The target is an MmcQ/YjbR family DNA-binding protein from Bacillota: MTRREFEKHILETYGIEPDFPWQDKSNAVFRHPLGKKWFALVMDIPKSRLGEKDESVVDVVNLKCPPSLVSSFCQDNGIYHAYHMNKANWISVVLADADEDEIKTLTDISFNLTIKKLAKNKIENENKGTL

The starting design is a 66-residue helical minibinder: DEDIDEIEAALRSLSGKSIEGRIRILRALLRALEASKEDSPKKRRLKEIIEELLFRAREEMRRERQ

Folding the sequences together gives this model.
């Protein structure tokens, strides 16, 4: 999927618009409104930063990931051990290369993982019945 | 066991995915579960659930690809 499609997915699913904490407005952060925890960071980086020989610039999303899932998802196409973030509990996903349903699932996992640290009780009460 | 709980929680994010997407994700979850060193009734139950979901998704895909 494209970066524009990913940002639209976040807006449609979670009602969250990106912010840009760096002077270079190209890197986008998606954070929870109730505690400002990041759950997704979109960057454009050379693919070589992921260990490939290809120098082309790609859009990646950095997502928080349970440590037990990191190595397994990194076996799948377009999913890498994190660039820029802690490799123990983050992953880097190439938006053009990875499976769209995996991107959306891993994003939802990151979103839910970061709620539990902030205001999980309020959100869980309002969202009863959601899978 | 924290690893098993993390894998179980990830199942909640499967809703609304395509047949092919569900198979890919369930395979990733099964790989993570099998890599866990703990052998517990919860792990065995979760493995059975994931394997059943995989079987159903593969049957559904086979019907679509006649």
């Amino acid at each position: 999927m494209t970066r524009r499609e990913f940002e639209k997915h976040i807006l449609e699913t979670y009602g969250i618009e990106p912010d840009f904490p760096w002077q270079d407005k190209s890197n986008a952060v998606f954070r929870h409104p109730l505690g400002k925890k990041w759950f997704a960071l979109v960057m454009d980086i050379p693919k070589s930063r992921l260990g490939e020989k290809d120098e082309s610039v790609v859009d990646v999303v950095n997502l928080k990931c349970p440590p037990s899932l990191v190595s397994s998802f990194c076996q799948d196409n377009g999913i890498y051990h994190a660039y820029h973030m802690n490799k123990a509990n983050w992953i880097s996903v190439v938006l053009a290369d990875a499976d769209e349903d995996e991107i959306k699932t891993l994003t939802d996992i990151s979103f839910n993982l970061t709620i539990k640290k902030l205001a999980k009780n309020k959100i869980e009460n309002e969202n009863k019945g959601t899978l | 066991d924290e690893d098993i709980d993390e894998i179980e929680a990830a199942l909640r994010s499967l809703s609304g995915k395509s047949i092919e997407g569900r198979i890919r994700i369930l395979r990733a979850l099964l790989r993570a579960l099998e890599a866990s060193k703990e052998d517990s009734p919860k792990k065995r139950r979760l493995k059975e659930i994931i394997e059943e979901l995989l079987f159903r998704a593969r049957e559904e895909m086979r019907r679509e690809r006649q």

The site spans two helices of the target and their adjoining loops. One side runs from Pro66 through Ser68, Leu69, Ser72 and Phe73 to Asp76. The other carries the acidic Asp99, Asp101, Glu102 and Asp108, along with Thr105 and Ile109. The binder lies across it with its first two helices and the loop between them. All structures and effects on binding are a prediction model's estimates, presumably reasonable but never measured. Each variant is made from the current lead, which at first is the starting design.

The first variant changes the binder's loop with Ser15 to Glu and Lys17 to Gln. Ser15 has no stable partner, while Lys17 rests against target Asp101, Lys104 and Thr105. The pair is predicted to make the design bind the target worse, and is dropped. Gln17 keeps only Thr105, now with a hydrogen bond. Binder Ser13 gains bonds to target Ile109 and Asn112, but binder Ser18 loses its backbone bond to Asp101. A looser hold around Asp101 may be the cause, though neither substitution can be singled out.

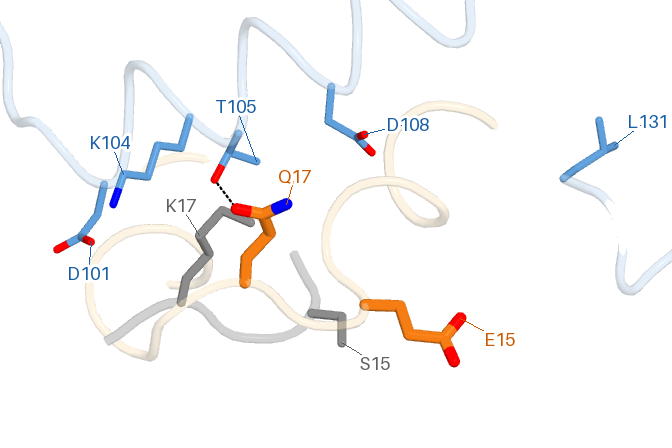
Binder Ser15 to Glu and Lys17 to Gln, with old side chains in gray, new ones in orange, and target residues including Asp101, Lys104 and Thr105 in blue. These views use one predicted model apiece and draw its polar contacts as dashes; the discussion ignores those that don't recur across predictions.

Binder Asp3, which lies against target Ser68 near the start of the first helix, changes to Gln. This is a predicted loss for binding, so Asp3 stays. Gln3 touches the same serine, and the contacts do not explain the difference.

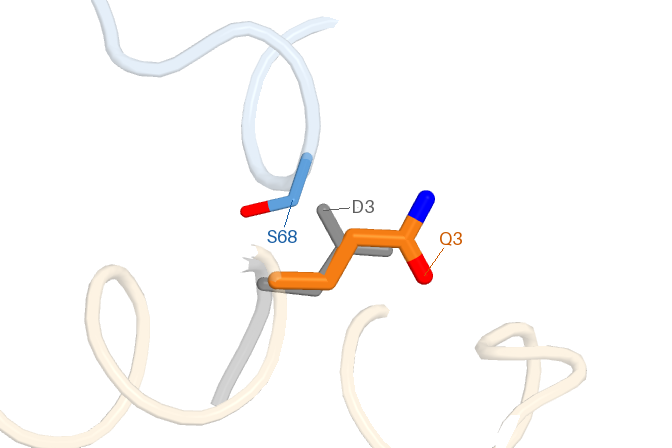
Binder Asp3 to Gln, beside target Ser68.

Glu20 to Asn alters a residue in the binder's second helix that has no lasting contact with the target. After this substitution, the binder is expected to bind tighter, and the variant becomes the current lead. Asn20 hydrogen-bonds to target Asp99 and Asp101, and binder Ile25 gains target Phe73 and Leu106, although the binder's loop gives up some contacts. Glutamate is probably repelled by the aspartates, whereas a neutral amide can donate hydrogen bonds to them.

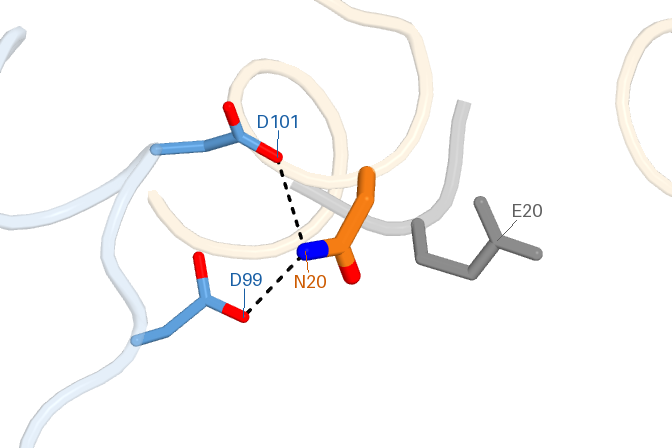
Binder Glu20 to Asn, with target Asp99 and Asp101.

Glu6 to Asp shortens a side chain in the binder's first helix that sits against target Pro66 and hydrogen-bonds to both the backbone and side chain of Ser68. In the model, this makes the design bind worse, and Glu6 is retained. Asp6 keeps Pro66 and the serine side chain but loses the backbone bond. The charge is unchanged, so reach is the likely problem.

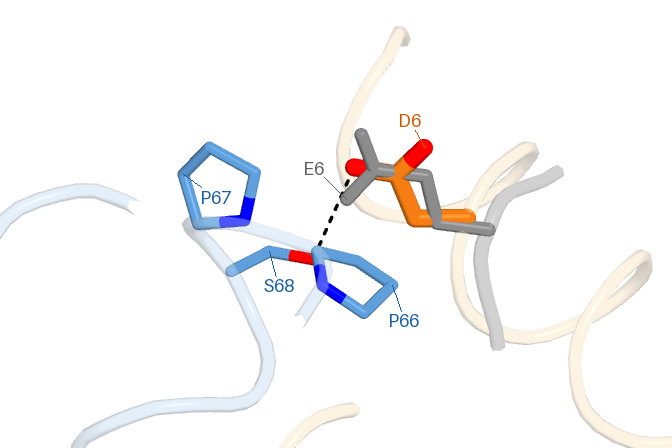
Binder Glu6 to Asp, with target Pro66, Pro67 and Ser68.

The next variant combines Asn20 to Glu and Ala32 to Thr in the binder's second helix. Asn20 bonds to target Asp99 and Asp101, while Ala32 only grazes target Ser68, Leu69 and Ser72. The combination is a large predicted loss for binding and is discarded. The binder cannot be placed reliably, so there are no new contacts to read. Restoring Glu20 presumably brings back the repulsion. Since the variant differs from the starting design only by Thr32, that branched side chain may also crowd the target helix.

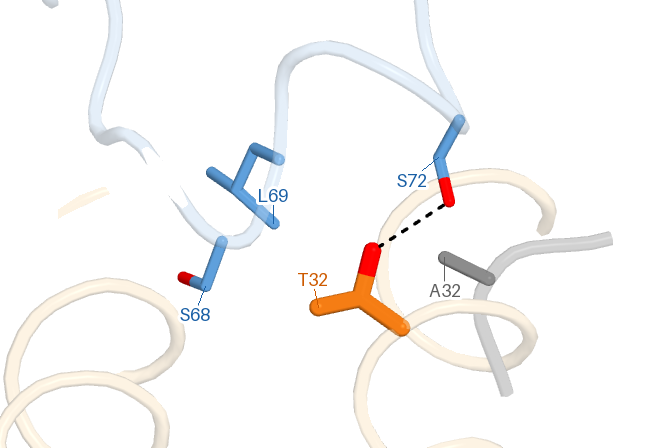
Binder Ala32 to Thr, facing target Ser68, Leu69 and Ser72.

Glu6 to Arg reverses the charge of the binder residue that holds target Pro66 and Ser68. After this substitution, the binder is predicted to bind far more loosely, and the current lead stands. No dependable arrangement of the complex emerges. A plausible reason is that the arginine side chain cannot accept hydrogen bonds from Ser68 as a carboxylate does.

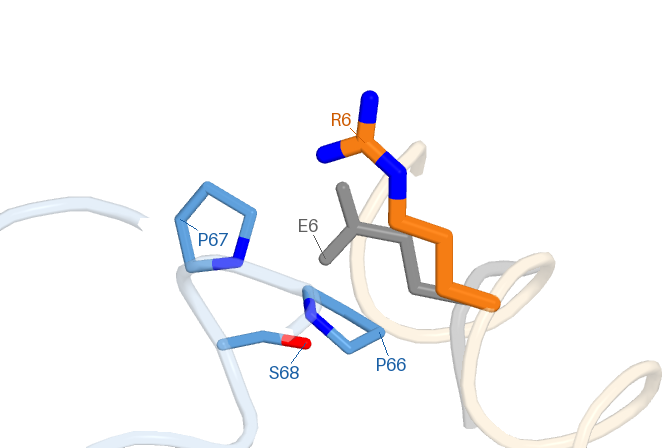
Binder Glu6 to Arg, overlaid on the earlier design's pose, with target Pro66, Pro67 and Ser68.

Ser13 to Val, in the binder's first helix, comes with Glu52 to Arg in its third. Ser13 touches and hydrogen-bonds to target Asp108, while Glu52 has no regular partner on the target. Together they make the design bind better in the prediction, and both are carried forward. Val13 nestles against target Asp108 and Ile109, Arg52 stays out of the interface, and binder Arg31 loses its bond to target Gln75. Nonpolar contact with Ile109 is a reasonable explanation, but Arg52 may also help by making the binder less negative near an acidic site.

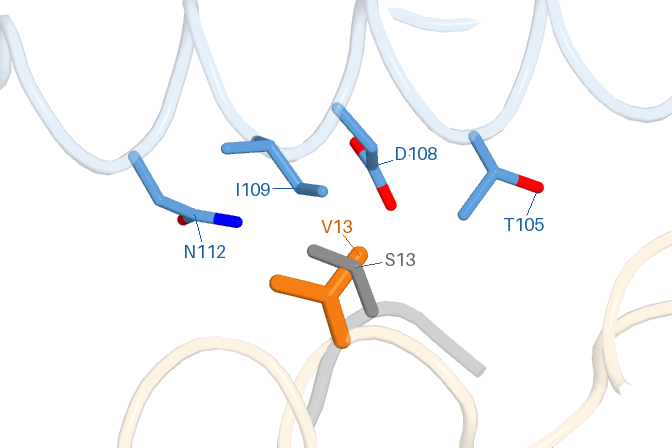
Binder Ser13 to Val, with target Thr105, Asp108, Ile109 and Asn112.

Binder Glu6 to Asp is now paired with Asn20 to Lys. Glu6 engages target Pro66 and Ser68, and Asn20 engages target Asp99 and Asp101. The pair is a large computed loss for binding and is not kept. Asp6 touches only Pro66, Lys20 merely brushes Asp101, and binder Arg24 loses its salt bridge to target Glu102. Losing hydrogen bonds on both sides of the site probably accounts for the drop. Despite its complementary charge, the lysine forms no salt bridge here.

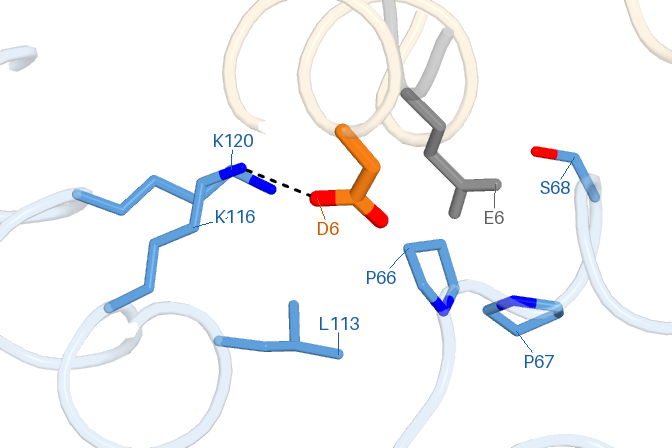
Binder Glu6 to Asp, with target residues including Pro66, Pro67 and Ser68.

Val13 to Leu and Leu14 to Phe enlarge neighbors in the binder's first helix. Val13 contacts target Asp108 and Ile109, and Leu14 just reaches target Thr105. After these substitutions, the binder is expected to bind more loosely, so neither is adopted. Leu13 meets target Ile109 and Asn112, while Phe14 gains nothing. The binder shifts, and its Lys17 loses the hold it has by now on target Thr105 and Asp108, including a salt bridge to the latter. Added bulk at either position may be what moves it.

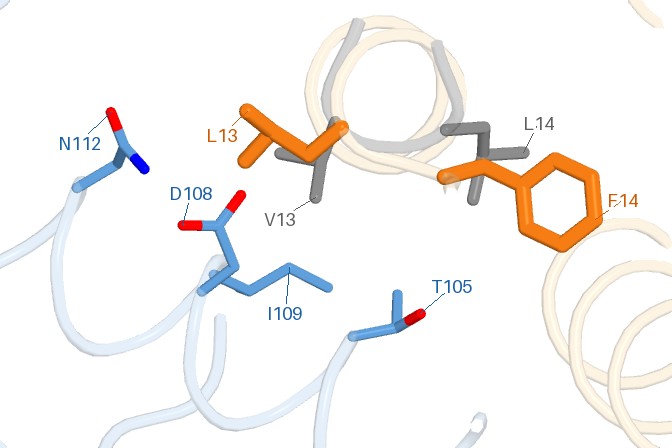
Binder Val13 to Leu and Leu14 to Phe, with target Thr105, Asp108, Ile109 and Asn112.

Another variant joins binder Glu6 to Asp with Arg24 to Phe. Glu6 holds target Pro66 and Ser68, and Arg24, in the second helix, forms salt bridges with target Asp99 and Glu102. These changes are predicted to make the design bind far worse and are set aside. Phe24 touches a broad patch of the target, including Phe73, Ile79 and Leu106, but the salt bridges are gone. Binder Asn20 also loses Asp99, and Asp6 again misses the Ser68 backbone. The new packing apparently cannot offset these losses, though Asp6 is unfavorable alone and the share due to Phe24 is unknown.

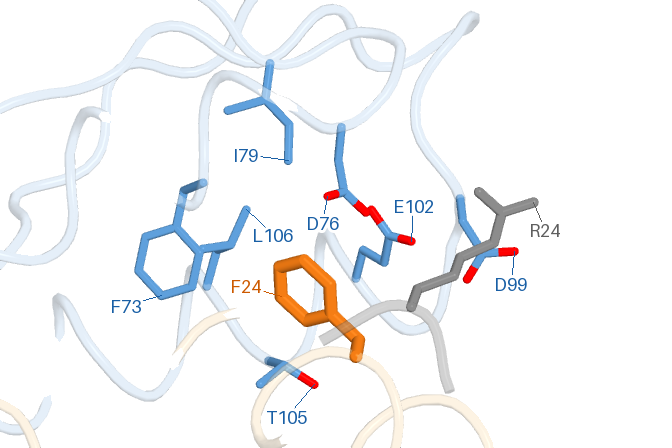
Binder Arg24 to Phe, with target residues including Phe73, Ile79, Asp99, Glu102 and Leu106.

Binder Glu6 to Arg is tried on the current lead, again replacing the partner of target Pro66 and Ser68. It is a large modelled loss for binding, and Glu6 remains. This time the complex can be read: Arg6 lies against Pro66 but makes no hydrogen bond to Ser68. That supports the idea that this position needs an acceptor.

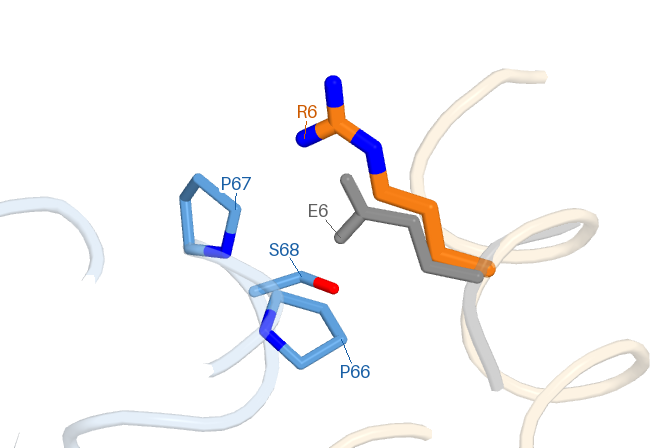
Binder Glu6 to Arg, beside target Pro66, Pro67 and Ser68.

Gly21 to Lys and Ala28 to Tyr replace small residues in the binder's second helix. Gly21 skims target Asp101, while Ala28 sits against target Phe73 and makes a backbone hydrogen bond to Ser72. After both changes, the binder is predicted to bind far more loosely, and the variant is dropped. Its position on the target is too uncertain to give contacts. The helix probably runs too close to the target to fit one or both larger side chains.

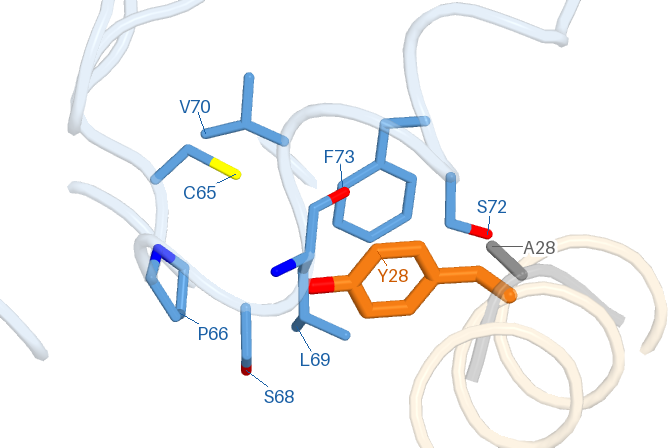
Binder Ala28 to Tyr, overlaid on the earlier design's pose, with target residues including Leu69, Ser72 and Phe73.

Ile25 to Val trims a residue of the binder's second helix that touches target Phe73, Thr105 and Leu106. The model has it binding the target better, and this becomes the current lead. Val25 keeps Phe73 and Thr105 but gives up Leu106. Elsewhere, binder Val13 reaches target Asn112 and binder Arg31 regains its bond to Gln75, while binder Lys17 leaves Thr105. The smaller side chain may let the helices settle more comfortably on the site.

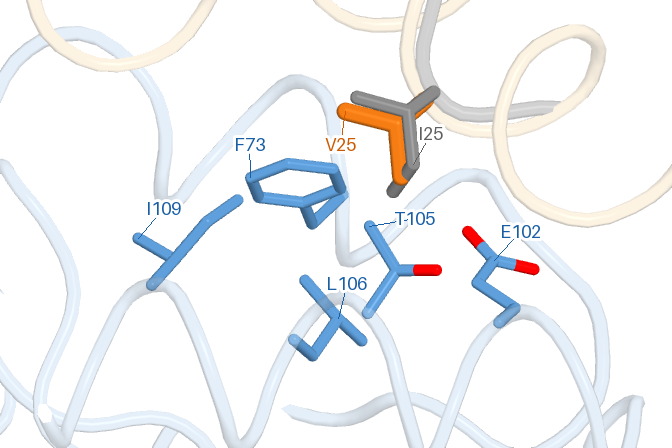
Binder Ile25 to Val, with target residues including Phe73, Thr105 and Leu106.

Binder Asp3 to Leu is combined with Lys17 to Gln. Asp3 touches target Ser68, and Lys17 forms a salt bridge with target Asp108. The pair is a predicted gain for binding, and both enter the current lead. Leu3 stays against Ser68, while Gln17 rests on target Thr105 and hydrogen-bonds to it and to Asp108. Those bonds may outweigh the salt bridge. However, Gln17 also appears in the unfavorable first variant, so its value may depend on the surrounding sequence, or Leu3 may supply the gain.

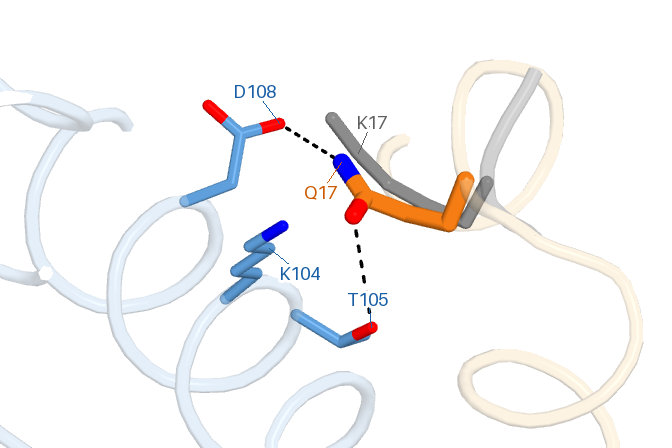
Binder Lys17 to Gln, with target Lys104, Thr105 and Asp108.

Leu3 to Arg and Glu6 to Thr both alter binder residues at target Ser68, which Leu3 touches and Glu6 hydrogen-bonds. After these substitutions, the binder is expected to bind more loosely, and the current lead is unchanged. Arg3 still touches Ser68, and Thr6 contacts target Pro66 and Leu69 without bonding to the serine. Threonine is probably too short, in keeping with the other results at position 6, although Arg3 may contribute.

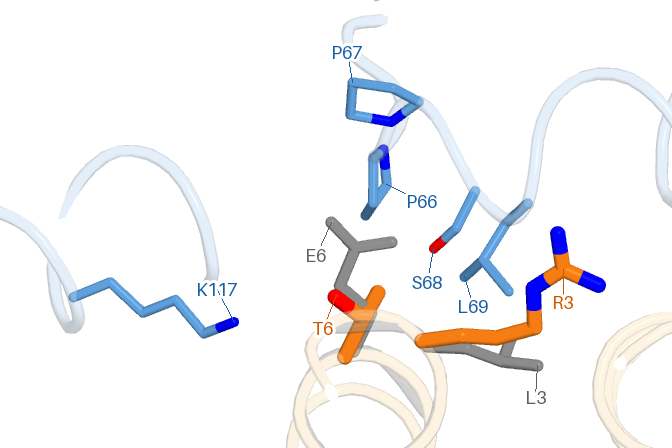
Binder Leu3 to Arg and Glu6 to Thr, with target residues including Pro66, Ser68 and Leu69.

Glu2 to Arg reverses a charge at the tip of the binder's first helix, in marginal contact with target Ser68. The design is predicted to bind about the same, and Glu2 stays. Arg2 is just as peripheral, which probably explains why its charge matters little.

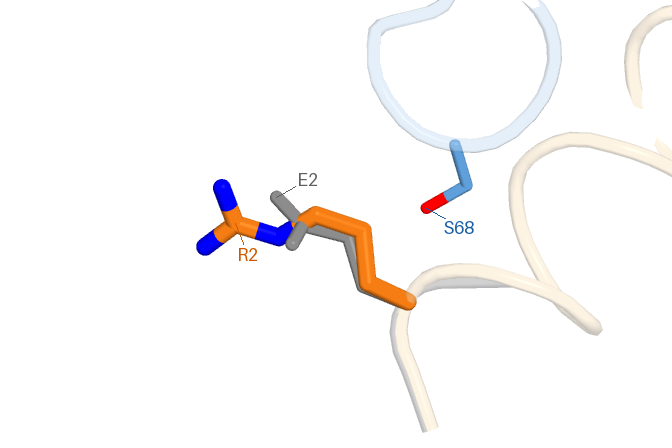
Binder Glu2 to Arg, near target Ser68.

Ala9 to Phe adds a ring to the binder's first helix, at a position with no consistent target contact. The substitution is roughly binding-neutral in the model and is not carried forward. Phe9 reaches target Asn112, Leu113 and Lys116. These contacts lie at the rim of the site and may be too exposed to add much.

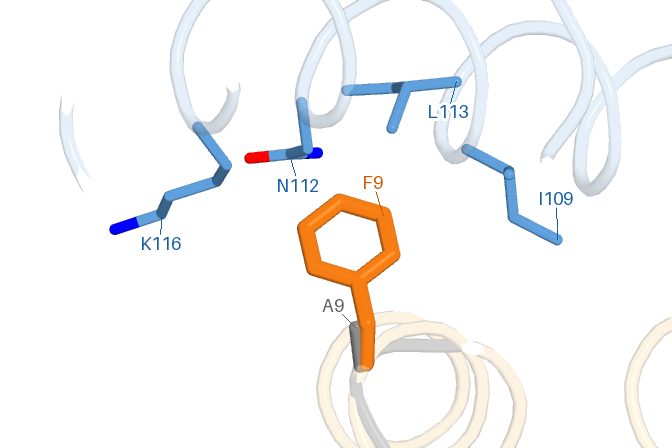
Binder Ala9 to Phe, with target Ile109, Asn112, Leu113 and Lys116.

Arg58 to Gln removes a charge from the binder's third helix, where it has no target partner. After the change, the binder is expected to bind much as before, and Arg58 is kept. Gln58 makes no contact either, so the position is probably too distant to matter.

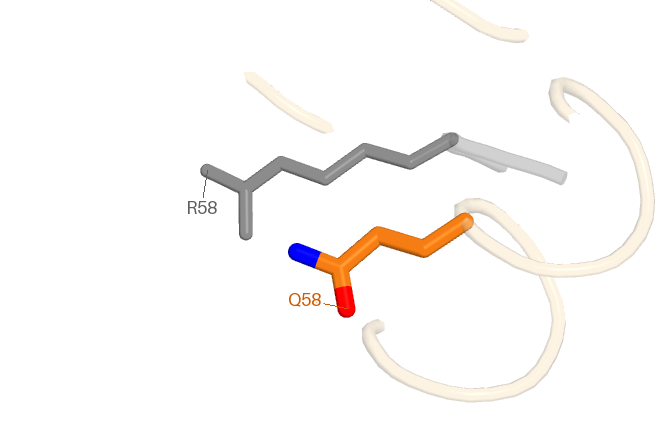
Binder Arg58 to Gln, with no target residue close enough to draw.

Binder Ala10 to Val accompanies Arg24 to Met. Ala10 lightly touches target Leu69 and Ile109, while Arg24 lies against target Asp99 and Glu102, with a salt bridge to Asp99. The pair makes no clear difference to predicted binding, and the current lead stands. Val10 and binder Val25 now pack against Ile109, and Met24 keeps only Glu102. Added nonpolar contact may balance the lost salt bridge, but neither substitution is tested alone.

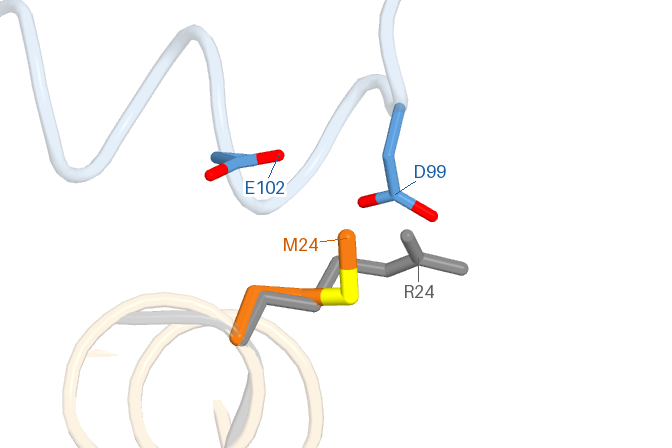
Binder Arg24 to Met, with target Asp99 and Glu102.

The best design overall carries Asp3 to Leu, Ser13 to Val, Lys17 to Gln, Glu20 to Asn, Ile25 to Val and Glu52 to Arg. It is predicted to bind far better than the starting design, and its interface is modelled with confidence.

Its sequence is: DELIDEIEAALRVLSGQSINGRIRVLRALLRALEASKEDSPKKRRLKEIIERLLFRAREEMRRERQ

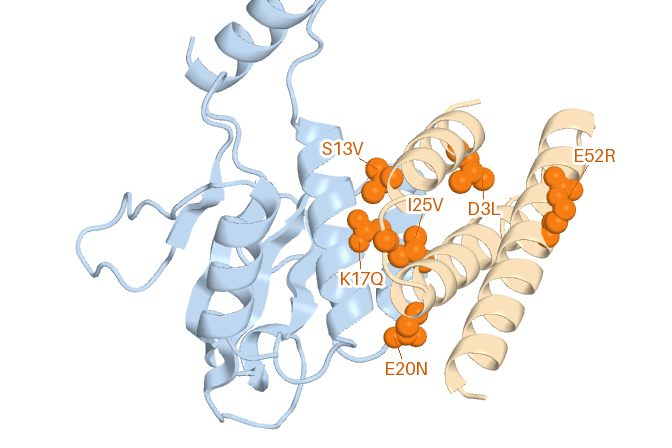
The whole final complex, with the target in pale blue, the binder in pale orange, and side chains that differ from the start as orange spheres.

The predictions favor a binder with well-placed polar groups on both sides of this site. Binder position 6 wants glutamate, an acceptor long enough to reach the backbone and side chain of target Ser68. Position 20 does best with asparagine, a neutral donor to target Asp99 and Asp101. Between them, compact nonpolar side chains are preferred: Val25 against target Phe73 and Thr105, and Val13 against target Ile109. Binder Gln17 bonds to target Thr105 and Asp108, though it, Val13, Leu3 and Arg52 are supported only as members of pairs.

Binder Ser18, Leu29 and Arg31 also carry the modelled interface, meeting target Asp101, Leu69 and the stretch from Ser72 to Asp76 respectively, but are never varied. Binder Arg24 pairs with target Asp99, although methionine is tolerated there alongside Val10.

The predictions disfavor shortening Glu6 or reversing its charge, and placing an acid at position 20. On the evidence of paired substitutions, they also argue against lysine at 20, phenylalanine at 24, anything larger than valine at 13, and added bulk at 14, 21, 28 or 32. Extra contact at the rim brings no clear predicted benefit, so keeping the hydrogen bonds and the close fit of the helices comes first.